# Reshaping a nanobody against an ABM domain-containing protein

One arginine in this bacterial ABM domain-containing protein does double duty, pairing with an aspartate of the starting nanobody while lying against one of its tyrosines. Around it, strands and helices present a mix of hydrophobic and charged side chains.

Target sequence: MKPITMIVINWVKPGCEVEYRRWAEPVLDAMRHEPTFISTILHQDDEDSTRFMLYETWADRNDFFDIQMKKSYRLEYERILPGLLRAPREITFFEALRADFNFYT

Starting nanobody: QGQLVESGGGLVQPGGSLRLSCADAGSRFGYYDLAWYRQAPGKERELVARIDVYGIADYADFVKGRFTISRDNAKSTLYLQMNSLKPEDTAMYYCARFKTESGKETFYWGQGTRVTVSA

Every structure and outcome here is computed, and none has been confirmed by experiment. Each step makes one or more swaps in the reference, meaning the best design so far.

## 1. Y54->N

The binder's Y54, in CDR2, rests against the target's F64, M69, R74, E78, R89 and I91. Once Y54->N is introduced, the nanobody is predicted to become a weaker binder. The variant cannot be placed reliably, but asparagine is probably too small and polar to replace the ring.

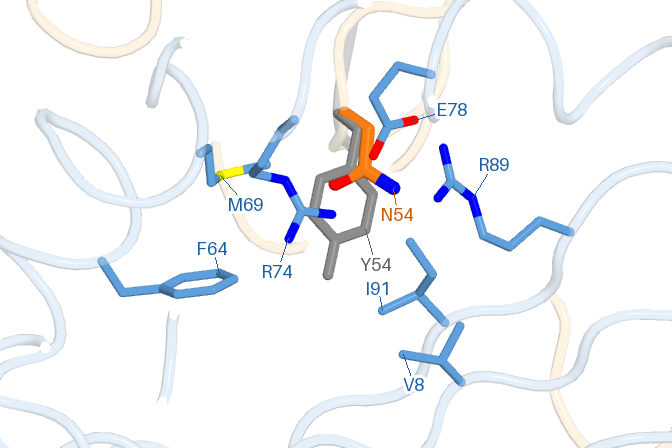
Y54->N laid onto the earlier pose, with the old side chain gray, the new one orange, and target residues including M69, R89 and I91 blue. In every panel, a dashed line is a polar contact in that particular model; the text counts only contacts that most of the models share.

## 2. G30->P

G30, in CDR1, only grazes the target's F65. With G30->P, predicted binding comes out stronger than for the reference, and the swap is kept. Proline settles against F65, probably adding hydrophobic contact while stiffening the loop.

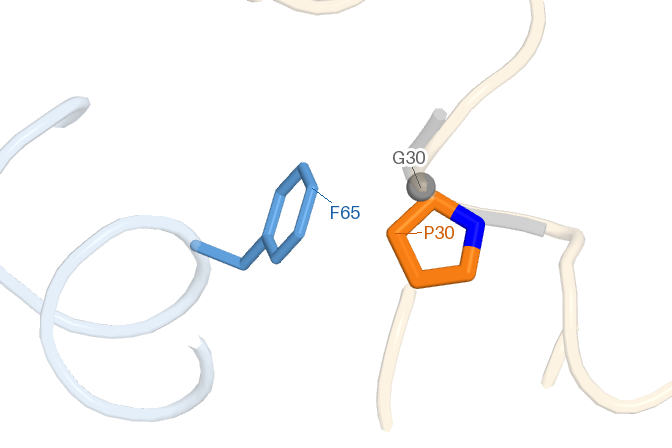
G30->P beside the target's F65.

## 3. D52->Q

D52, in CDR2, forms a salt bridge with the target's R89. As far as binding goes, D52->Q is predicted to be detrimental. Glutamine hydrogen-bonds to R89, while the binder's V53 and Y54 lose contact with the target's I91 and R74, respectively. The charge pair may help position the loop.

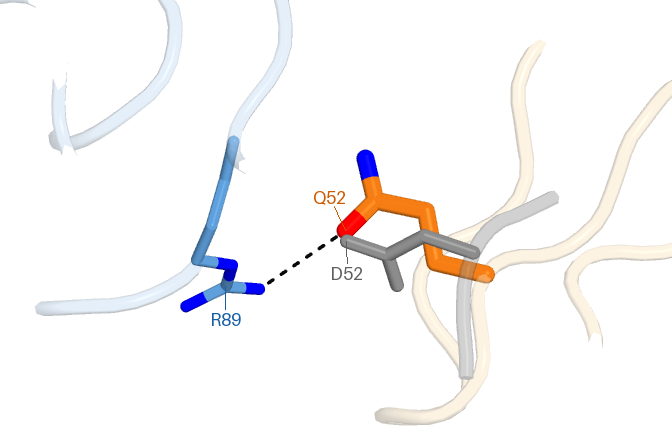
D52->Q beside the target's R89.

## 4. E101->V

E101, in CDR3, brushes the target's E90 and T92. Once E101->V is introduced, the modelled nanobody binds more tightly and becomes the reference. Valine's contacts are equally faint, so the gain may come from removing a negative charge near E90.

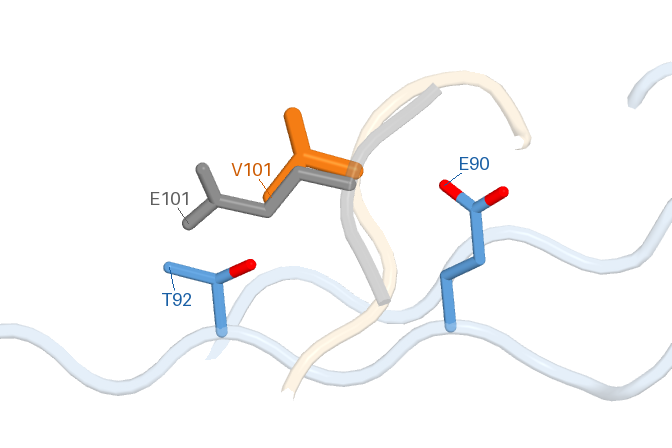
E101->V near the target's E90 and T92.

## 5. Y54->E

The binder's Y54 still covers the patch around the target's M69 and I91. With Y54->E, computed binding comes out far weaker than for the reference. No dependable pose emerges; a carboxylate plausibly suits neither these hydrophobic residues nor the target's nearby E78.

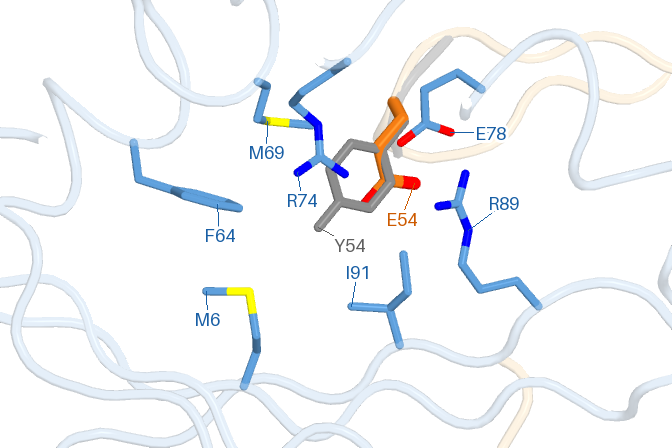
Y54->E laid onto the earlier pose, among target residues including M69, E78 and I91.

## 6. Y54->W/G103->R

Y54 occupies that same patch, while G103, in CDR3, makes a backbone hydrogen bond to the target's E90. For predicted binding, Y54->W/G103->R is beneficial, and both swaps carry forward.

Tryptophan retains the target's M69, E78, R89 and I91, gives up F64 and R74, and reaches V8. Arginine keeps the backbone bond and lies against the target's W11 and A87, though close to the like-charged R86. The binder's V53 loses the target's F93. Either larger side chain could help by burying more surface, so neither earns the credit alone.

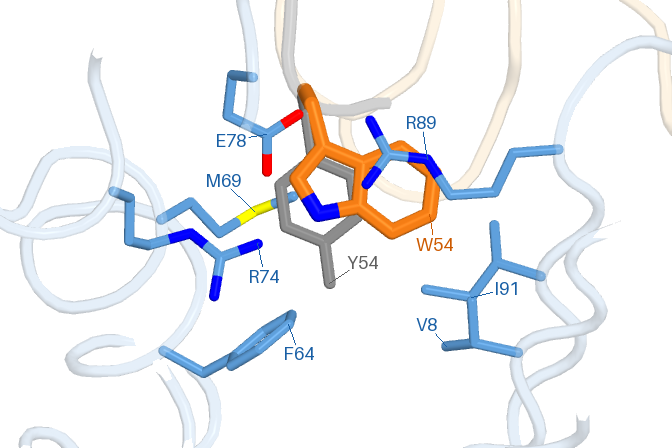
Y54->W among target residues including V8, M69, R89 and I91.

## 7. V101->H

The binder's V101 only skims the target's E90 and T92. Once V101->H is introduced, the nanobody is expected to become a far weaker binder. Histidine touches the same residues just as lightly, so the contacts do not explain the drop.

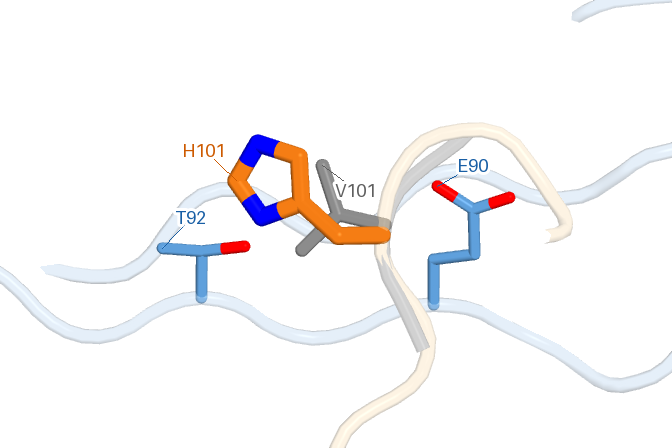
V101->H near the target's E90 and T92.

## 8. Y31->S

Y31, in CDR1, nestles against the target's I4, F65 and F93 and hydrogen-bonds to R61. With Y31->S, predicted binding comes out weaker than for the reference. Serine retains only F93, apparently too short to reach the other partners.

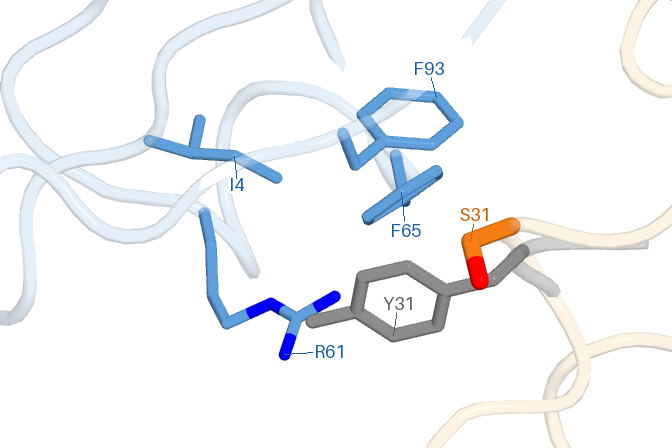
Y31->S with the target's I4, R61, F65 and F93.

## 9. Y31->R

The reference still has Y31 linking that hydrophobic cluster to the target's R61. As far as modelled binding goes, Y31->R is detrimental. Arginine keeps F65 and F93 but loses I4 and the hydrogen bond, and probably repels R61. The binder's R28 no longer sits near R61.

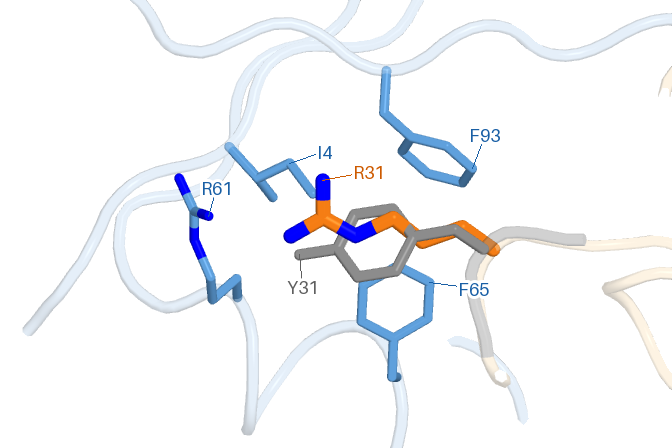
Y31->R with the target's I4, R61, F65 and F93.

## 10. Y31->E

Glutamate now replaces the same tyrosine, the hydrogen-bond partner of the target's R61. Once Y31->E is introduced, the nanobody is predicted to bind neither more tightly nor more weakly, and tyrosine stays. Glutamate lies against the target's R61, F65 and F93 and forms a salt bridge with R61, which may offset losing the ring.

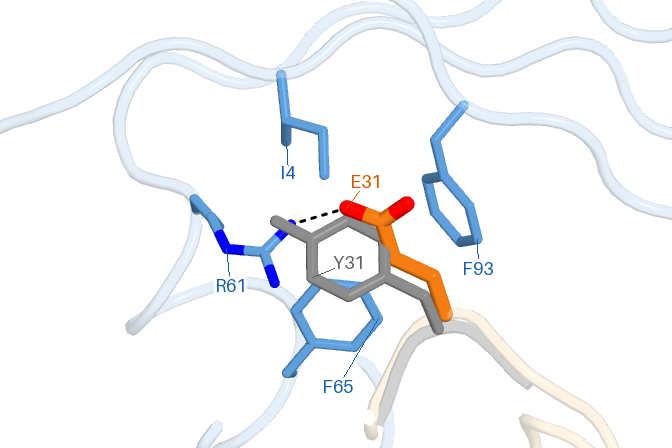
Y31->E with the target's I4, R61, F65 and F93.

## 11. Y31->L

Leucine next stands in for Y31, whose target partners are I4, R61, F65 and F93. With Y31->L, computed binding comes out far weaker than for the reference. Only F65 and F93 remain in contact. Elsewhere, the binder's R28 leaves the vicinity of R61, its D52 loses the salt bridge to R89, and its V53 loses the target's M69. This wider disturbance may explain why leucine costs more than serine.

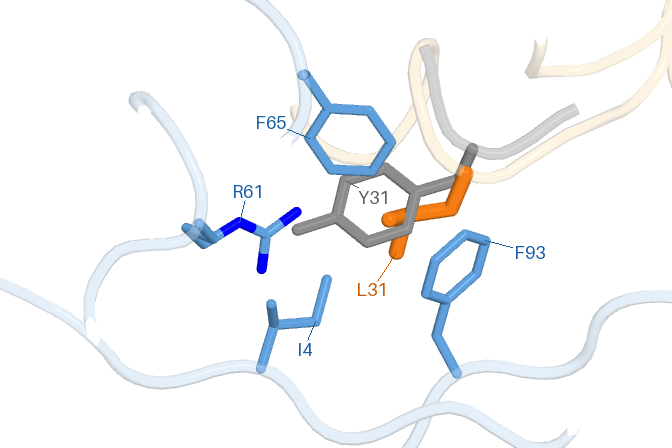
Y31->L with the target's I4, R61, F65 and F93.

## 12. W54->N/K99->I

The binder's W54 covers the target's V8, M69, E78, R89 and I91, while K99, in CDR3, grazes I91 and F93. For binding, W54->N/K99->I is predicted to be highly detrimental. There is no trustworthy pose to inspect. Step 1 makes the lost ring a likely cause, although isoleucine's effect cannot be separated.

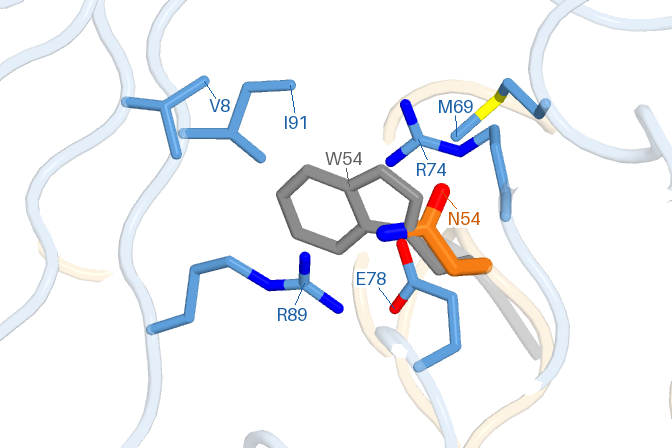
W54->N laid onto the earlier pose, among target residues including V8, M69 and I91.

## 13. K99->S

The binder's K99 makes only glancing contact with the target's I91 and F93. Once K99->S is introduced, the modelled nanobody becomes a far weaker binder. Serine finds no lasting partner. The binder's R50, I56 and V101 gain contact with the target's P88, P82 and T92, respectively, while its R103 loses A87. The nanobody may sit differently, and added contacts need not mean a better fit.

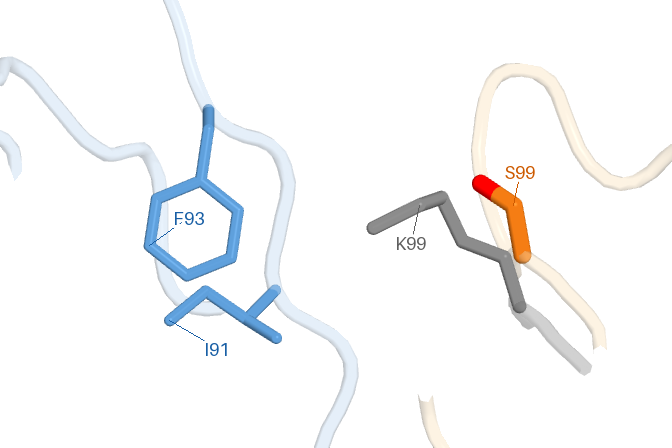
K99->S near the target's I91 and F93.

## 14. S102->N

S102, in CDR3, makes a backbone hydrogen bond to the target's E90. With S102->N, predicted binding comes out stronger than for the reference, so the swap is kept. Asparagine makes the same bond, leaving the gain unexplained by contacts.

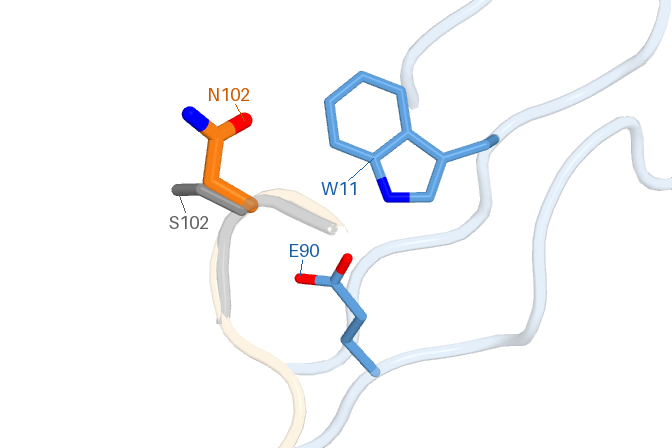
S102->N near the target's W11 and E90.

## 15. W54->V

The binder's W54 spans the target's V8, M69, E78, R89 and I91. As far as computed binding goes, W54->V is highly detrimental. Valine reaches only M69, and the binder's neighbouring V53 trades M69 for F93. Hydrophobic character without a broad ring seems insufficient.

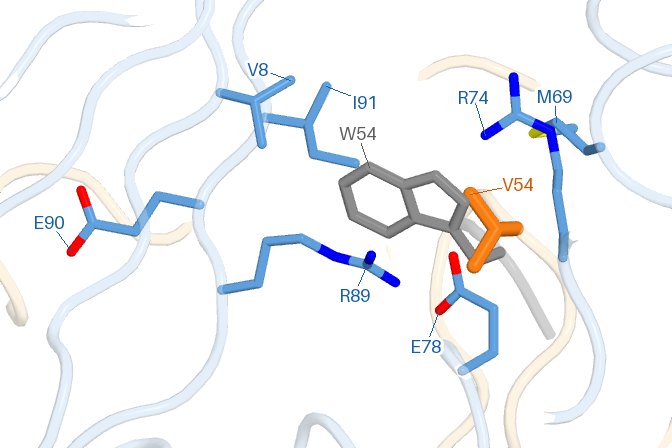
W54->V among target residues including V8, M69, R89 and I91.

## 16. P30->L/Y31->V

In CDR1, P30 and Y31 share the target's F65, and Y31 also engages I4, R61 and F93. Once P30->L/Y31->V is introduced, the nanobody is expected to bind far more weakly. Leucine keeps F65, but valine holds only F93. Lost tyrosine contacts and a looser loop could both contribute.

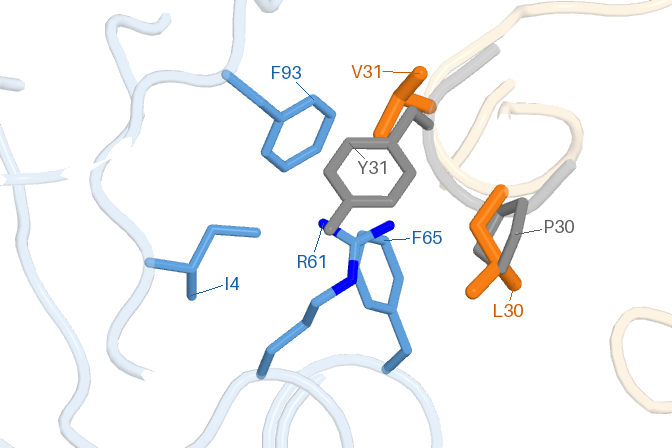
P30->L/Y31->V with the target's I4, R61, F65 and F93.

## 17. K99->V

The binder's K99 still brushes the target's I91 and F93. With K99->V, predicted binding comes out about equal to the reference, and lysine stays. Valine lightly touches the target's I91 and T92. Read alongside serine, this suggests that some aliphatic bulk matters more here than charge.

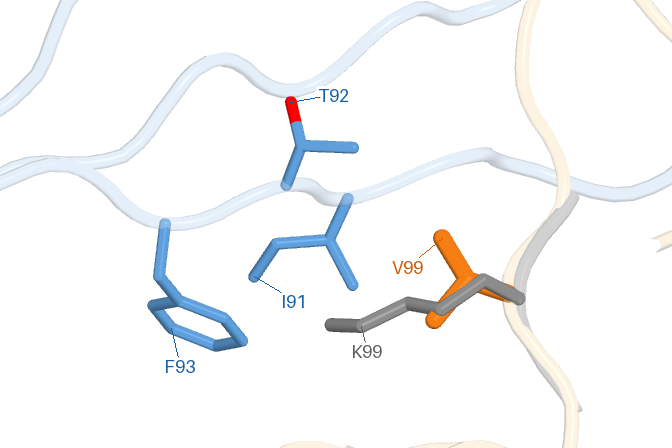
K99->V near the target's I91, T92 and F93.

## What the target wants

The best design carries G30->P/Y54->W/E101->V/S102->N/G103->R. It is predicted to bind far better than the starting nanobody, with a confidently modelled interface.

Final sequence: QGQLVESGGGLVQPGGSLRLSCADAGSRFPYYDLAWYRQAPGKERELVARIDVWGIADYADFVKGRFTISRDNAKSTLYLQMNSLKPEDTAMYYCARFKTVNRKETFYWGQGTRVTVSA

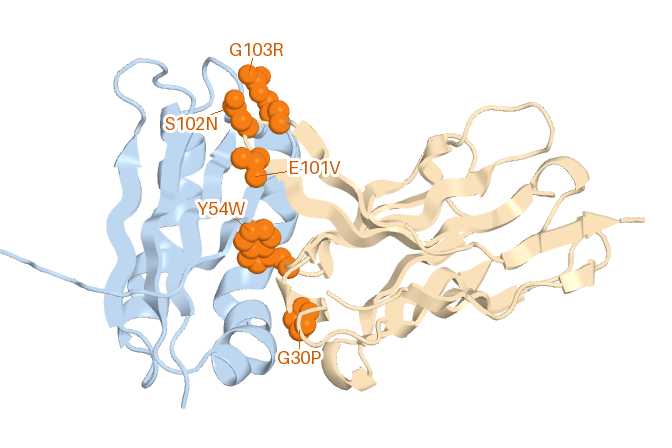
The final complex, with the target pale blue, the binder pale orange, and side chains that differ from the start as orange spheres.

The predictions favor two aromatic anchors on the binder. Position 54 needs a broad ring over the target's M69, R89 and I91, rather than a small or acidic side chain. Position 31 does best when it both covers the target's F65 and F93 and bonds to R61. Tyrosine does this and glutamate fares about as well, whereas serine, arginine and especially leucine are disfavored. Beside these anchors, the predictions favor proline at 30, against F65, and aspartate at 52, paired with R89.

In CDR3, the favored design keeps backbone hydrogen bonds to the target's E90 through N102 and R103, although that arginine's own contribution is never isolated. Lysine or valine suits position 99, and valine suits 101. Both positions hardly meet the target, yet the predictions weigh heavily against serine at 99 and histidine at 101.